# Editing a minibinder against a ParB/RepB/Spo0J family partition protein from Escherichia coli

Target sequence: PALPTRRLSDLAMQPAEQIEGFRTLAGQCKTPAQIGDALGFGSRHVQRMLKLANLAPSLMDKLAQDELTVEQCQALCLEDDPARQVEVFESVKASWSNAPAHLIKRAITETEMRTDNTKFRFIGREAYEAAGGYVRVDLFSQDEGDGTADSVLVERLVQ

Starting binder: SPDANLSEEERRDLIRRVLVFFTFVLHEYEDAPDITQPTRAAGVLVIFFRERGYDEGAARVERKFAKFLERRRRARQ

In silico complex, binder last:
Amino acid sequence: PALPTRRLSDLAMQPAEQIEGFRTLAGQCKTPAQIGDALGFGSRHVQRMLKLANLAPSLMDKLAQDELTVEQCQALCLEDDPARQVEVFESVKASWSNAPAHLIKRAITETEMRTDNTKFRFIGREAYEAAGGYVRVDLFSQDEGDGTADSVLVERLVQ
Amino acid sequence: SPDANLSEEERRDLIRRVLVFFTFVLHEYEDAPDITQPTRAAGVLVIFFRERGYDEGAARVERKFAKFLERRRRARQ
């Protein structure tokens, strides 16, 4: 059988002094970023959390209510435009009701190439961005170097 | 009230952002041997919400943390 649900006030062995420390911190903080800083989370962790703060409000609501997984939200954050995030999610969900994170990533980047691709390196990032190109970066990937670029635009500029 | 200058939309946004933050903290510590930081975060966030009258927020922090502890207990078997 499952264990009973625990309240945080039932966390055994919390001394009264520690709880007063929590109250002091809670009174000093007004935003999640201030709480993260006060609790000693590193700058990389904070940057990732700030990126997730750009999720469309409807998607954040779903995450907060446990209706999306962290992995799905990380995949959706590859898309910086909130309206596009919702479109991608709904499109993948229409084909696969559980909207797997890997399919979300595939949908967002299916027409892109990595910036370490020889064609992108040939035209250079400056020329790409001057032509209106946007470089997509995945802060949640272990490979956080160059990112990805619009393959159609790169192919055009190579010519 | 301590946040009397917040609109209802601003309050909902605050609750949402704090819960998203906490969800990612728990995810980052899912397999960590030391859970002091997420435990402190949970305590601070429950008090943060309760002192502002956001009982739904506090309850959600408690539920998320309880599920986190249960997943860890099962994984250690």
């Amino acid at each position: 059988p499952a264990l009973p649900t625990r309240r945080l006030s039932d966390l055994a062995m919390q001394p009264a002094e520690q709880i007063e420390g929590f109250r002091t911190l809670a009174g000093q903080c007004k935003t999640p970023a201030q709480i993260g800083d006060a609790l000693g989370f590193g700058s990389r962790h904070v940057q990732r959390m700030l990126k997730l703060a750009n999720l469309a409000p409807s998607l954040m609501d779903k995450l907060a209510q446990d209706e999306l997984t962290v992995e799905q939200c990380q995949a959706l954050c590859l898309e910086d435009d909130p309206a596009r995030q919702v479109e991608v999610f709904e499109s993948v969900k229409a084909s696969w009701s559980n909207a797997p994170a890997h399919l979300i990533k595939r949908a967002i980047t299916e027409t892109e190439m990595r910036t370490d691709n020889t064609k992108f390196r040939f035209i250079g990032r400056e020329a790409y961005e001057a032509a209106g190109g946007y470089v997509r970066v995945d802060l949640f990937s272990q490979d956080e170097g160059d990112g990805t670029a619009d393959s159609v635009l790169v192919e055009r500029l190579v010519q | 009230s301590p946040d009397a200058n917040l609109s209802e939309e601003e309050r909902r946004d605050l609750i949402r952002r704090v819960l998203v933050f906490f969800t990612f903290v728990l995810h980052e510590y899912e397999d960590a041997p030391d859970i002091t930081q997420p435990t402190r975060a949970a305590g601070v966030l429950v008090i943060f919400f309760r002192e502002r009258g956001y009982d739904e927020g506090a309850a959600r922090v408690e539920r998320k943390f309880a599920k986190f502890l249960e997943r860890r207990r099962r994984a250690r078997q």

All structures and binding effects described here are computed predictions, not measurements.

## Step 1: Q to P at position 37

The binder's Q37, in helix 2, hydrogen-bonds to the backbone of target L39 and lies against target F41. With proline there, the binder's predicted hold on the target is about the same. P37 loses the hydrogen bond and only grazes F41, so these contacts seem dispensable. The starting design remains the current lead.

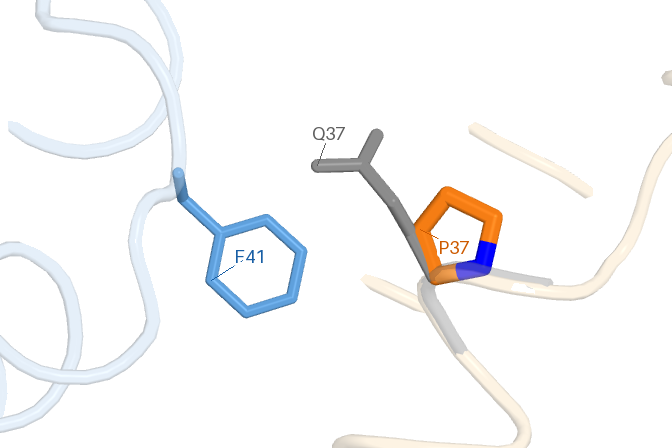
Q to P at position 37 near target F41, with the old binder overlaid on the new pose (old side chain gray, new one orange, target residues blue). In every panel, a dashed line is a polar contact in that particular model; the text goes by what most predictions agree on, which may be fewer bonds.

## Step 2: F to I at position 21

In binder helix 1, F21 sits among target P32, I35, G36, F41 and M49. Isoleucine appears to impair predicted binding, and the edit is dropped. No reliable pose emerges. A shorter, branched side chain probably cannot fill the space that the flat ring occupies.

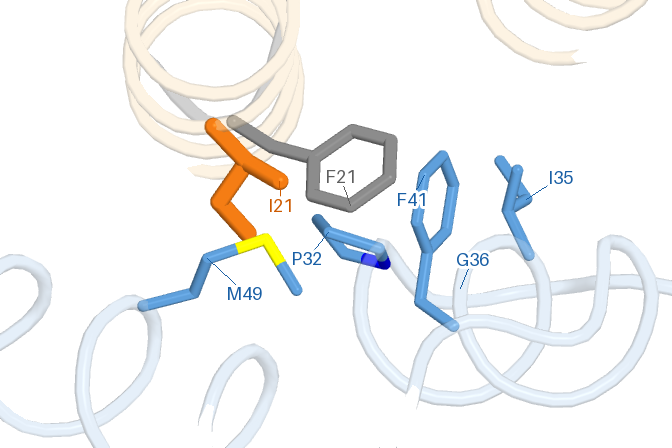
F to I at position 21, overlaid on the earlier pose, with target P32, I35, G36, F41 and M49.

## Step 3: V to T at position 25

The binder's V25, in helix 1, rests on target F41. Introducing threonine raises the predicted affinity, and the variant becomes the current lead. T25 keeps F41 and both touches and hydrogen-bonds to target H45, while binder Q37 gains a bond to the backbone of target G40. Threonine likely suits this partly polar spot because it offers a hydroxyl within valine's shape.

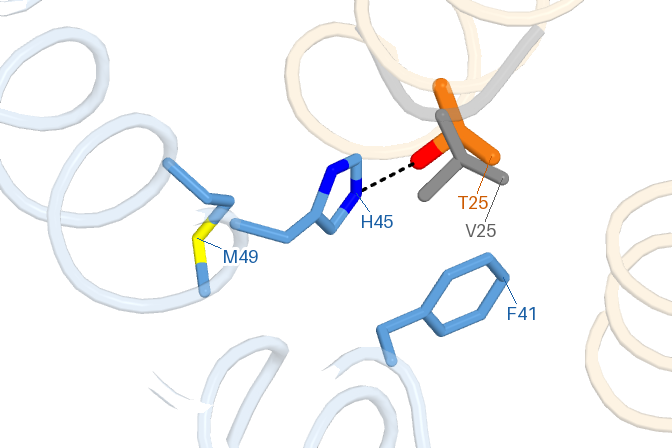
V to T at position 25, with target F41, H45 and M49.

## Step 4: R to Q at position 16, F to Y at position 21, F to Y at position 48

Binder R16 forms a salt bridge with target D61 and touches P57 and M60. Binder F21 lies among target P32, G36, F41 and M49, and binder F48 meets target A26 and I35. Together the edits are predicted to be strongly affinity-reducing, and they are discarded. No pose is trustworthy. Losing the charge or pushing hydroxyls into nonpolar packing could each be responsible.

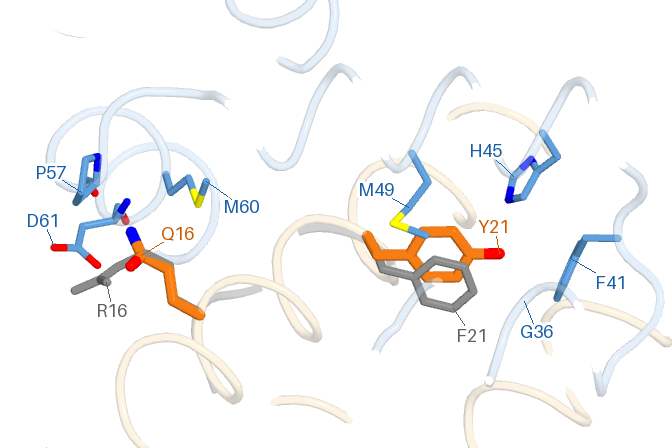
F to Y at position 21 and R to Q at position 16, overlaid on the earlier pose, with target residues including M49, M60 and D61.

## Step 5: V to F at position 18, G to E at position 43, V to L at position 44

Binder V18, in helix 1, touches target P32. In helix 2, G43 skims target L8 and F22, and V44 covers target F22, L25 and A26. Against the target, these edits make for a better predicted binder, and all pass into the current lead.

F18 spreads across target K30, T31, P32 and I35, E43 leans on F22, and L44 extends to I35 and L39. Broader packing plausibly explains the gain, though no single edit can be credited.

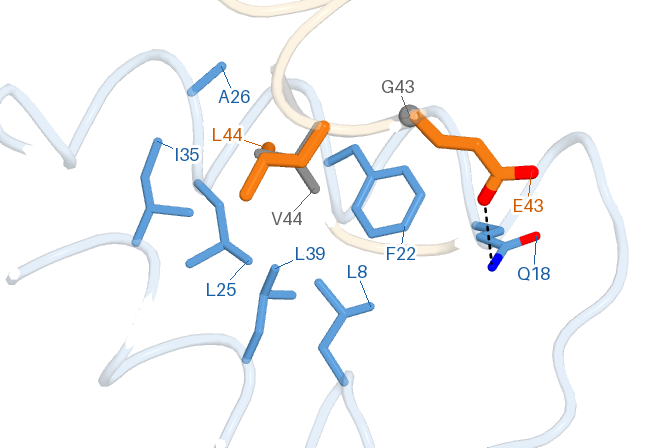
V to L at position 44 and G to E at position 43, with target residues including F22, L25, I35 and L39.

## Step 6: P to E at position 2, R to Y at position 17, Q to P at position 37

Binder P2, in a loop, has no lasting target contact. Binder R17 hydrogen-bonds to the backbone of target A53 and touches M60, while binder Q37 bonds to the backbone of target L39 and G40 and touches F41. This combination pushes predicted binding sharply downward and is set aside.

The pose shifts and those hydrogen bonds disappear, leaving Y17 against A53, P37 against F41 and E2 free. Since proline was tolerated earlier, suspicion falls mainly on the tyrosine.

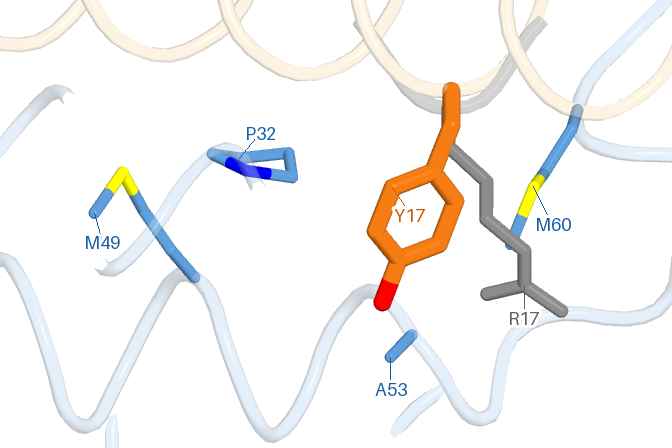
R to Y at position 17, with target P32, M49, A53 and M60.

## Step 7: R to Y at position 17

The binder's R17, with its contacts to target A53 and M60, is now changed alone. In this variant, the predicted hold is much weaker, so arginine stays. Y17 touches target P32, L52, A53 and M60 and bonds to the backbone of M49 instead of A53. Meanwhile, binder F18, L19 and F21 lose target K30, A64 and G36, respectively. The ring seems to win its contacts at its neighbors' expense.

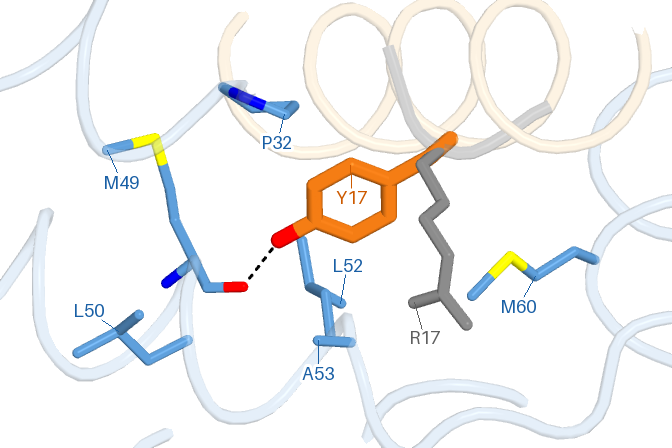
R to Y at position 17, with target residues including P32, M49, L52 and A53.

## Step 8: F to L at position 24, T to V at position 25, L to V at position 44

Binder F24 nestles among target H45, R48, M49, L52 and F140. Binder T25 touches target F41 and bonds to H45, and binder L44 spans target F22, L25, A26, I35 and L39. The edits appear to have little effect on predicted binding, and the current lead stands.

L24 meets target M49, L52 and V70, V25 keeps its packing without the hydrogen bond, and V44 retains all of leucine's partners. Preserved hydrophobic packing may suffice here, or gains may offset losses.

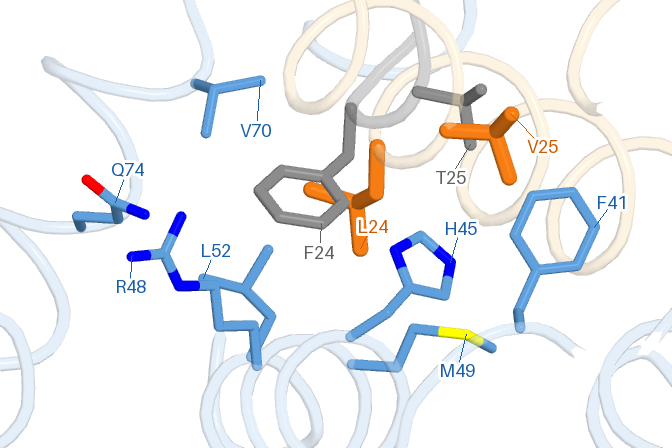
F to L at position 24 and T to V at position 25, with target residues including F41, H45, M49 and L52.

## Step 9: V to K at position 20, T to I at position 25, R to M at position 40

Binder V20 lies on target M60 and L63, binder T25 on target F41 and H45, and binder R40 on target F22. Introducing these edits greatly lowers the predicted affinity, and none is kept. The model finds no dependable pose. Placing lysine's charge against a nonpolar patch is a likely cost, although the other edits may contribute.

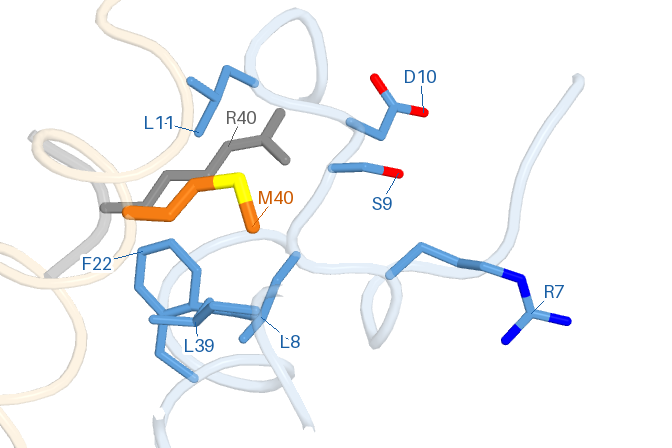
R to M at position 40, with target residues including L8, L11, F22 and L39.

## Step 10: R to F at position 40, L to V at position 44, L to K at position 45

In binder helix 2, R40 touches target F22, L44 spans the patch from F22 to L39, and L45 brushes target I35. The computed verdict is strongly affinity-reducing, and the current lead is retained. The pose is too uncertain to interpret. Valine at 44 has been tolerated before, which points toward the ring at 40 or the charge at 45.

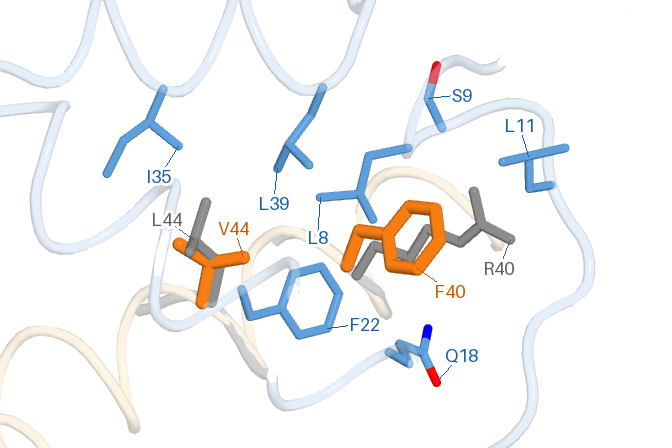
L to V at position 44 and R to F at position 40, overlaid on the earlier pose, with target residues including F22, I35 and L39.

## Step 11: F to S at position 21, P to K at position 38, L to E at position 45

Binder F21 contacts target P32, I35, G36 and M49, while binder P38 and L45 only graze target F41 and I35, respectively. The edits make for a far worse predicted binder and are abandoned. S21 now meets target I19, E45 skims target P15, and K38 has no stable partner. Losing the ring may unseat helix 1, though the new charges could also matter.

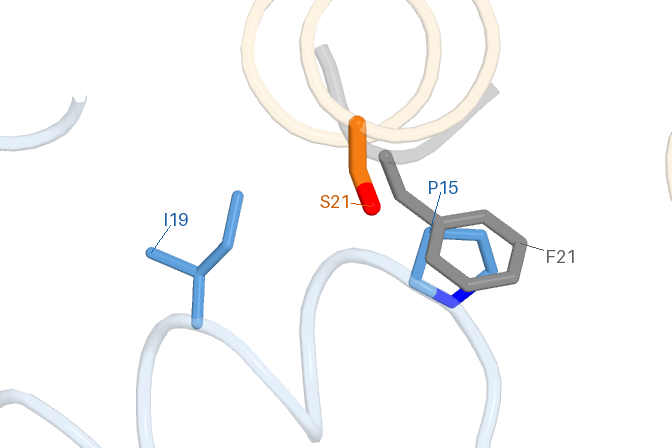
F to S at position 21, with the old binder overlaid on the new pose, near target P15 and I19.

## Step 12: Q to P at position 37

In the current lead, Q37 bonds to the backbone of target L39 and G40 and touches F41. Proline moves predicted binding essentially nowhere and is not adopted. P37 keeps only the F41 contact. Those hydrogen bonds may do little more than replace bonds to water.

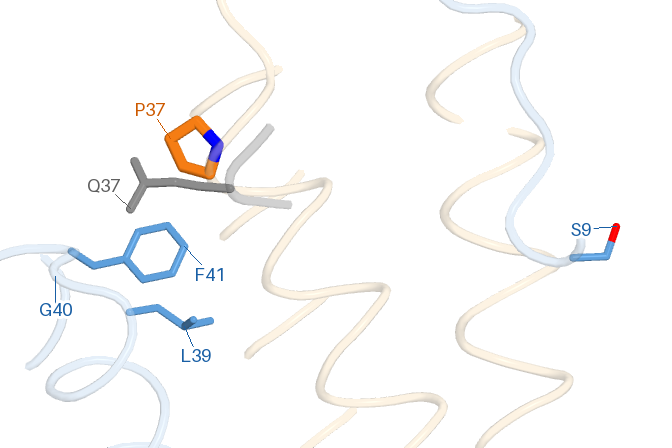
Q to P at position 37, with target S9, L39, G40 and F41.

## Step 13: F to S at position 24, Q to F at position 37, R to S at position 60

Binder F24 occupies the site around target M49 and L52, binder Q37 adjoins target L39 to F41, and R60, in binder helix 3, brushes target A64 and Q65. In this variant, the predicted hold is far weaker, and the edits go no further.

The pose shifts: S24 scarcely reaches L52, F37 rests on F41, and S60 loses contact. Binder R17 and T25 also lose their hydrogen bonds. Removing hydrophobic bulk at 24 is the likeliest cause, though it is not tested alone.

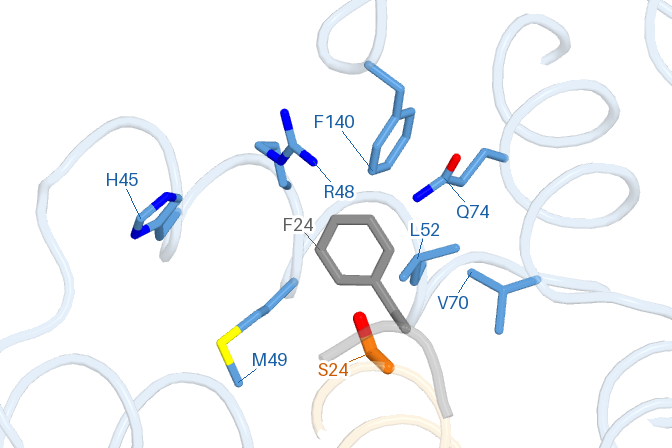
F to S at position 24, with target residues including H45, R48, M49 and L52.

## Step 14: T to A at position 23, L to V at position 44, F to H at position 65

Binder T23 touches target L63, binder L44 covers the patch around target F22 and I35, and binder F65 has no persistent contact. The edits appear to improve predicted binding, and the variant becomes the current lead.

A23 lightly touches target L63 and V70, V44 keeps the same partners, and H65 stays off the target. Binder I47 gains target A26, while binder R16 and Q37 lose target P57 and G40, respectively. These small changes do not clearly explain the gain.

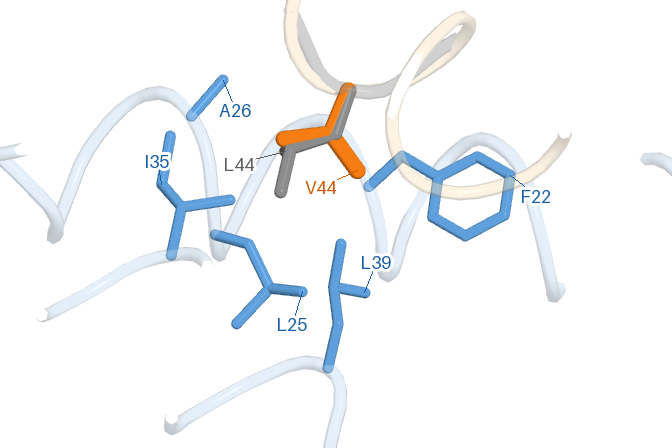
L to V at position 44, with target F22, L25, A26, I35 and L39.

## Step 15: F to Y at position 21

The binder's F21 now contacts target P32, G36 and M49. Introducing tyrosine lowers the predicted affinity steeply, so phenylalanine stays. Y21 keeps P32 and M49 but trades G36 for I35, and its hydroxyl finds no hydrogen-bond partner on the target. Together with the isoleucine result, this suggests a snug site suited to a plain aromatic ring.

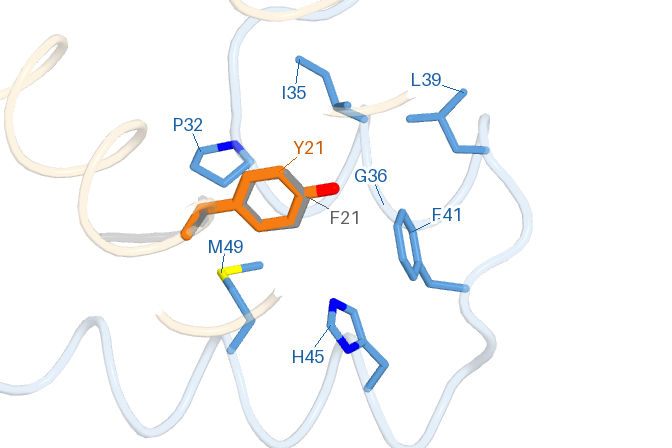
F to Y at position 21, with target residues including P32, I35, G36 and M49.

## Step 16: R to Y at position 17, Q to P at position 37, K to E at position 67

Binder R17 and Q37 bond to the backbone of target A53 and L39, respectively, and binder K67 has no steady partner. The set is predicted to be affinity-reducing and is not carried forward.

Y17 bonds to the backbone of target M49 and touches L52 and A53, P37 rests on target F41, and E67 remains free. The pose shifts, and binder F24 loses target H45 and R48. Tyrosine again seems to disturb the seating of helix 1.

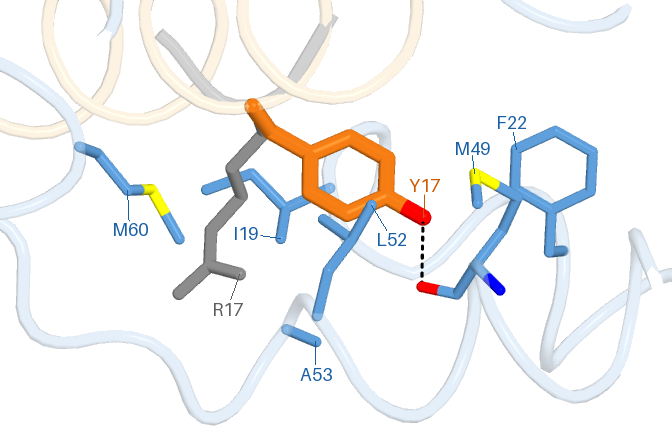
R to Y at position 17, with the old binder overlaid on the new pose, near target residues including M49, L52 and A53.

## Step 17: K to E at position 67

K67, in binder helix 3, pairs with target D66 in the starting design but has no regular contact in the current lead. Glutamate makes for an essentially unchanged predicted binder and is not retained. E67 also stays clear of the target, which probably explains why reversing the charge matters so little.

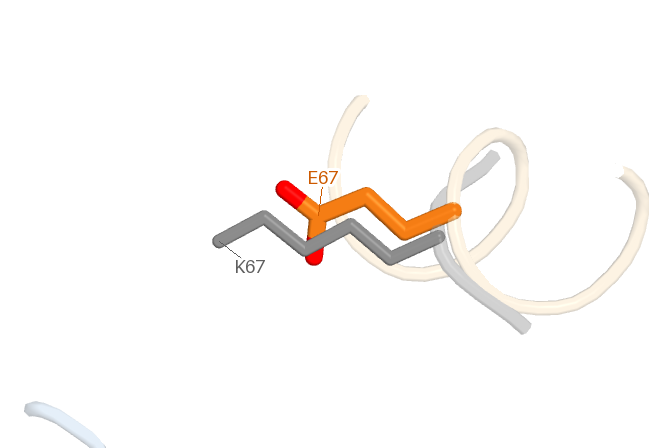
K to E at position 67, with no target residue near enough to draw.

## Step 18: H to D at position 27

In binder helix 1, H27 lies against target V70 and E71 and hydrogen-bonds to E71. Aspartate drives predicted binding far downward, and histidine stays. D27 keeps only V70. The edit removes a hydrogen-bond donor and puts a negative charge near E71, so repulsion likely compounds the lost bond.

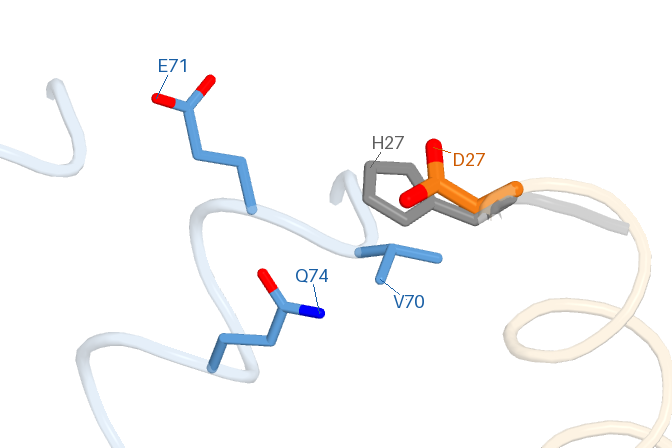
H to D at position 27, with target V70, E71 and Q74.

## Step 19: P to E at position 2, N to G at position 5, Y to M at position 54

P2, N5 and Y54 lie in binder loops without lasting target contacts. In this variant, the predicted hold is weaker, and the current lead stands. The replacements make no steady contacts either, so the interface offers no explanation.

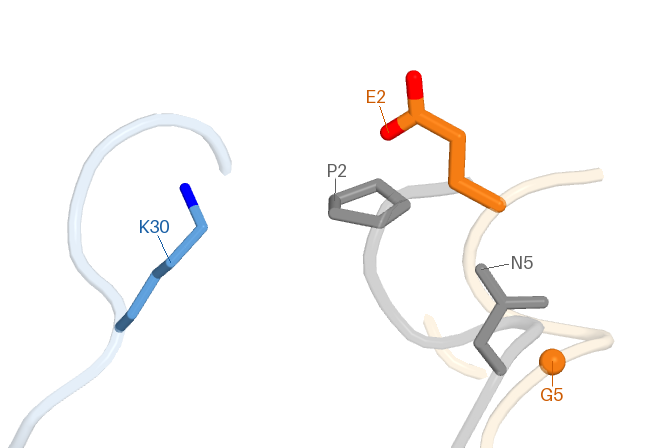
P to E at position 2 and N to G at position 5, with target K30.

## The final design

The best design overall comes from step 14: SPDANLSEEERRDLIRRFLVFFAFTLHEYEDAPDITQPTRAAEVLVIFFRERGYDEGAARVERKHAKFLERRRRARQ

It carries V to F at position 18, T to A at position 23, V to T at position 25, G to E at position 43 and F to H at position 65, with position 44 back to valine. Its predicted binding is far better than the starting design's, and its interface is modelled with confidence.

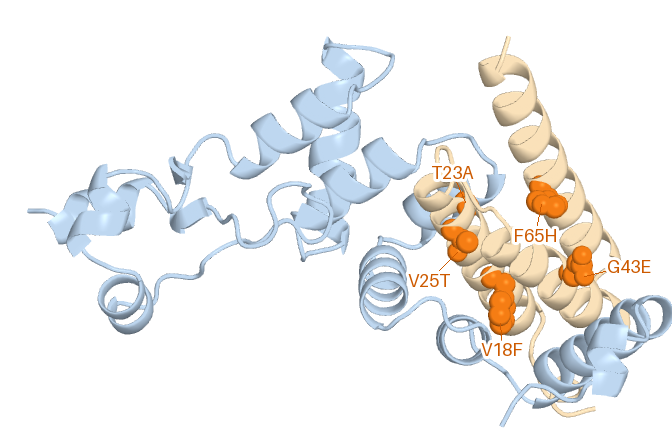
The final complex, with the target pale blue, the binder pale orange and side chains that differ from the start as orange spheres.

## What this target wants from a binder

The predictions favor a hydrophobic face on binder helix 1: phenylalanine at 21 against target P32, G36 and M49, a large nonpolar residue at 24 against M49 and L52, and valine at 20 against M60 and L63. In helix 2, valine or leucine at 44 covers the target patch from F22 to L39. Phenylalanine at 18 adds packing around target P32, though it arrives only alongside other edits.

Among polar binder residues, the predictions favor arginine at 17 for the backbone of target A53 and histidine at 27 for target E71. Threonine at 25 helps on its own, probably through target H45, although valine is tolerated in one combination. Binder R16 pairs with target D61, but its value is not isolated. Proline at 37 and glutamate at 67 make little difference.

The clearest things to avoid are isoleucine or tyrosine at 21, tyrosine at 17 and aspartate at 27. On the weaker evidence of combined edits, the predictions also disfavor serine at 21 or 24, charges at 20 or 45, and nonpolar replacements for binder R40.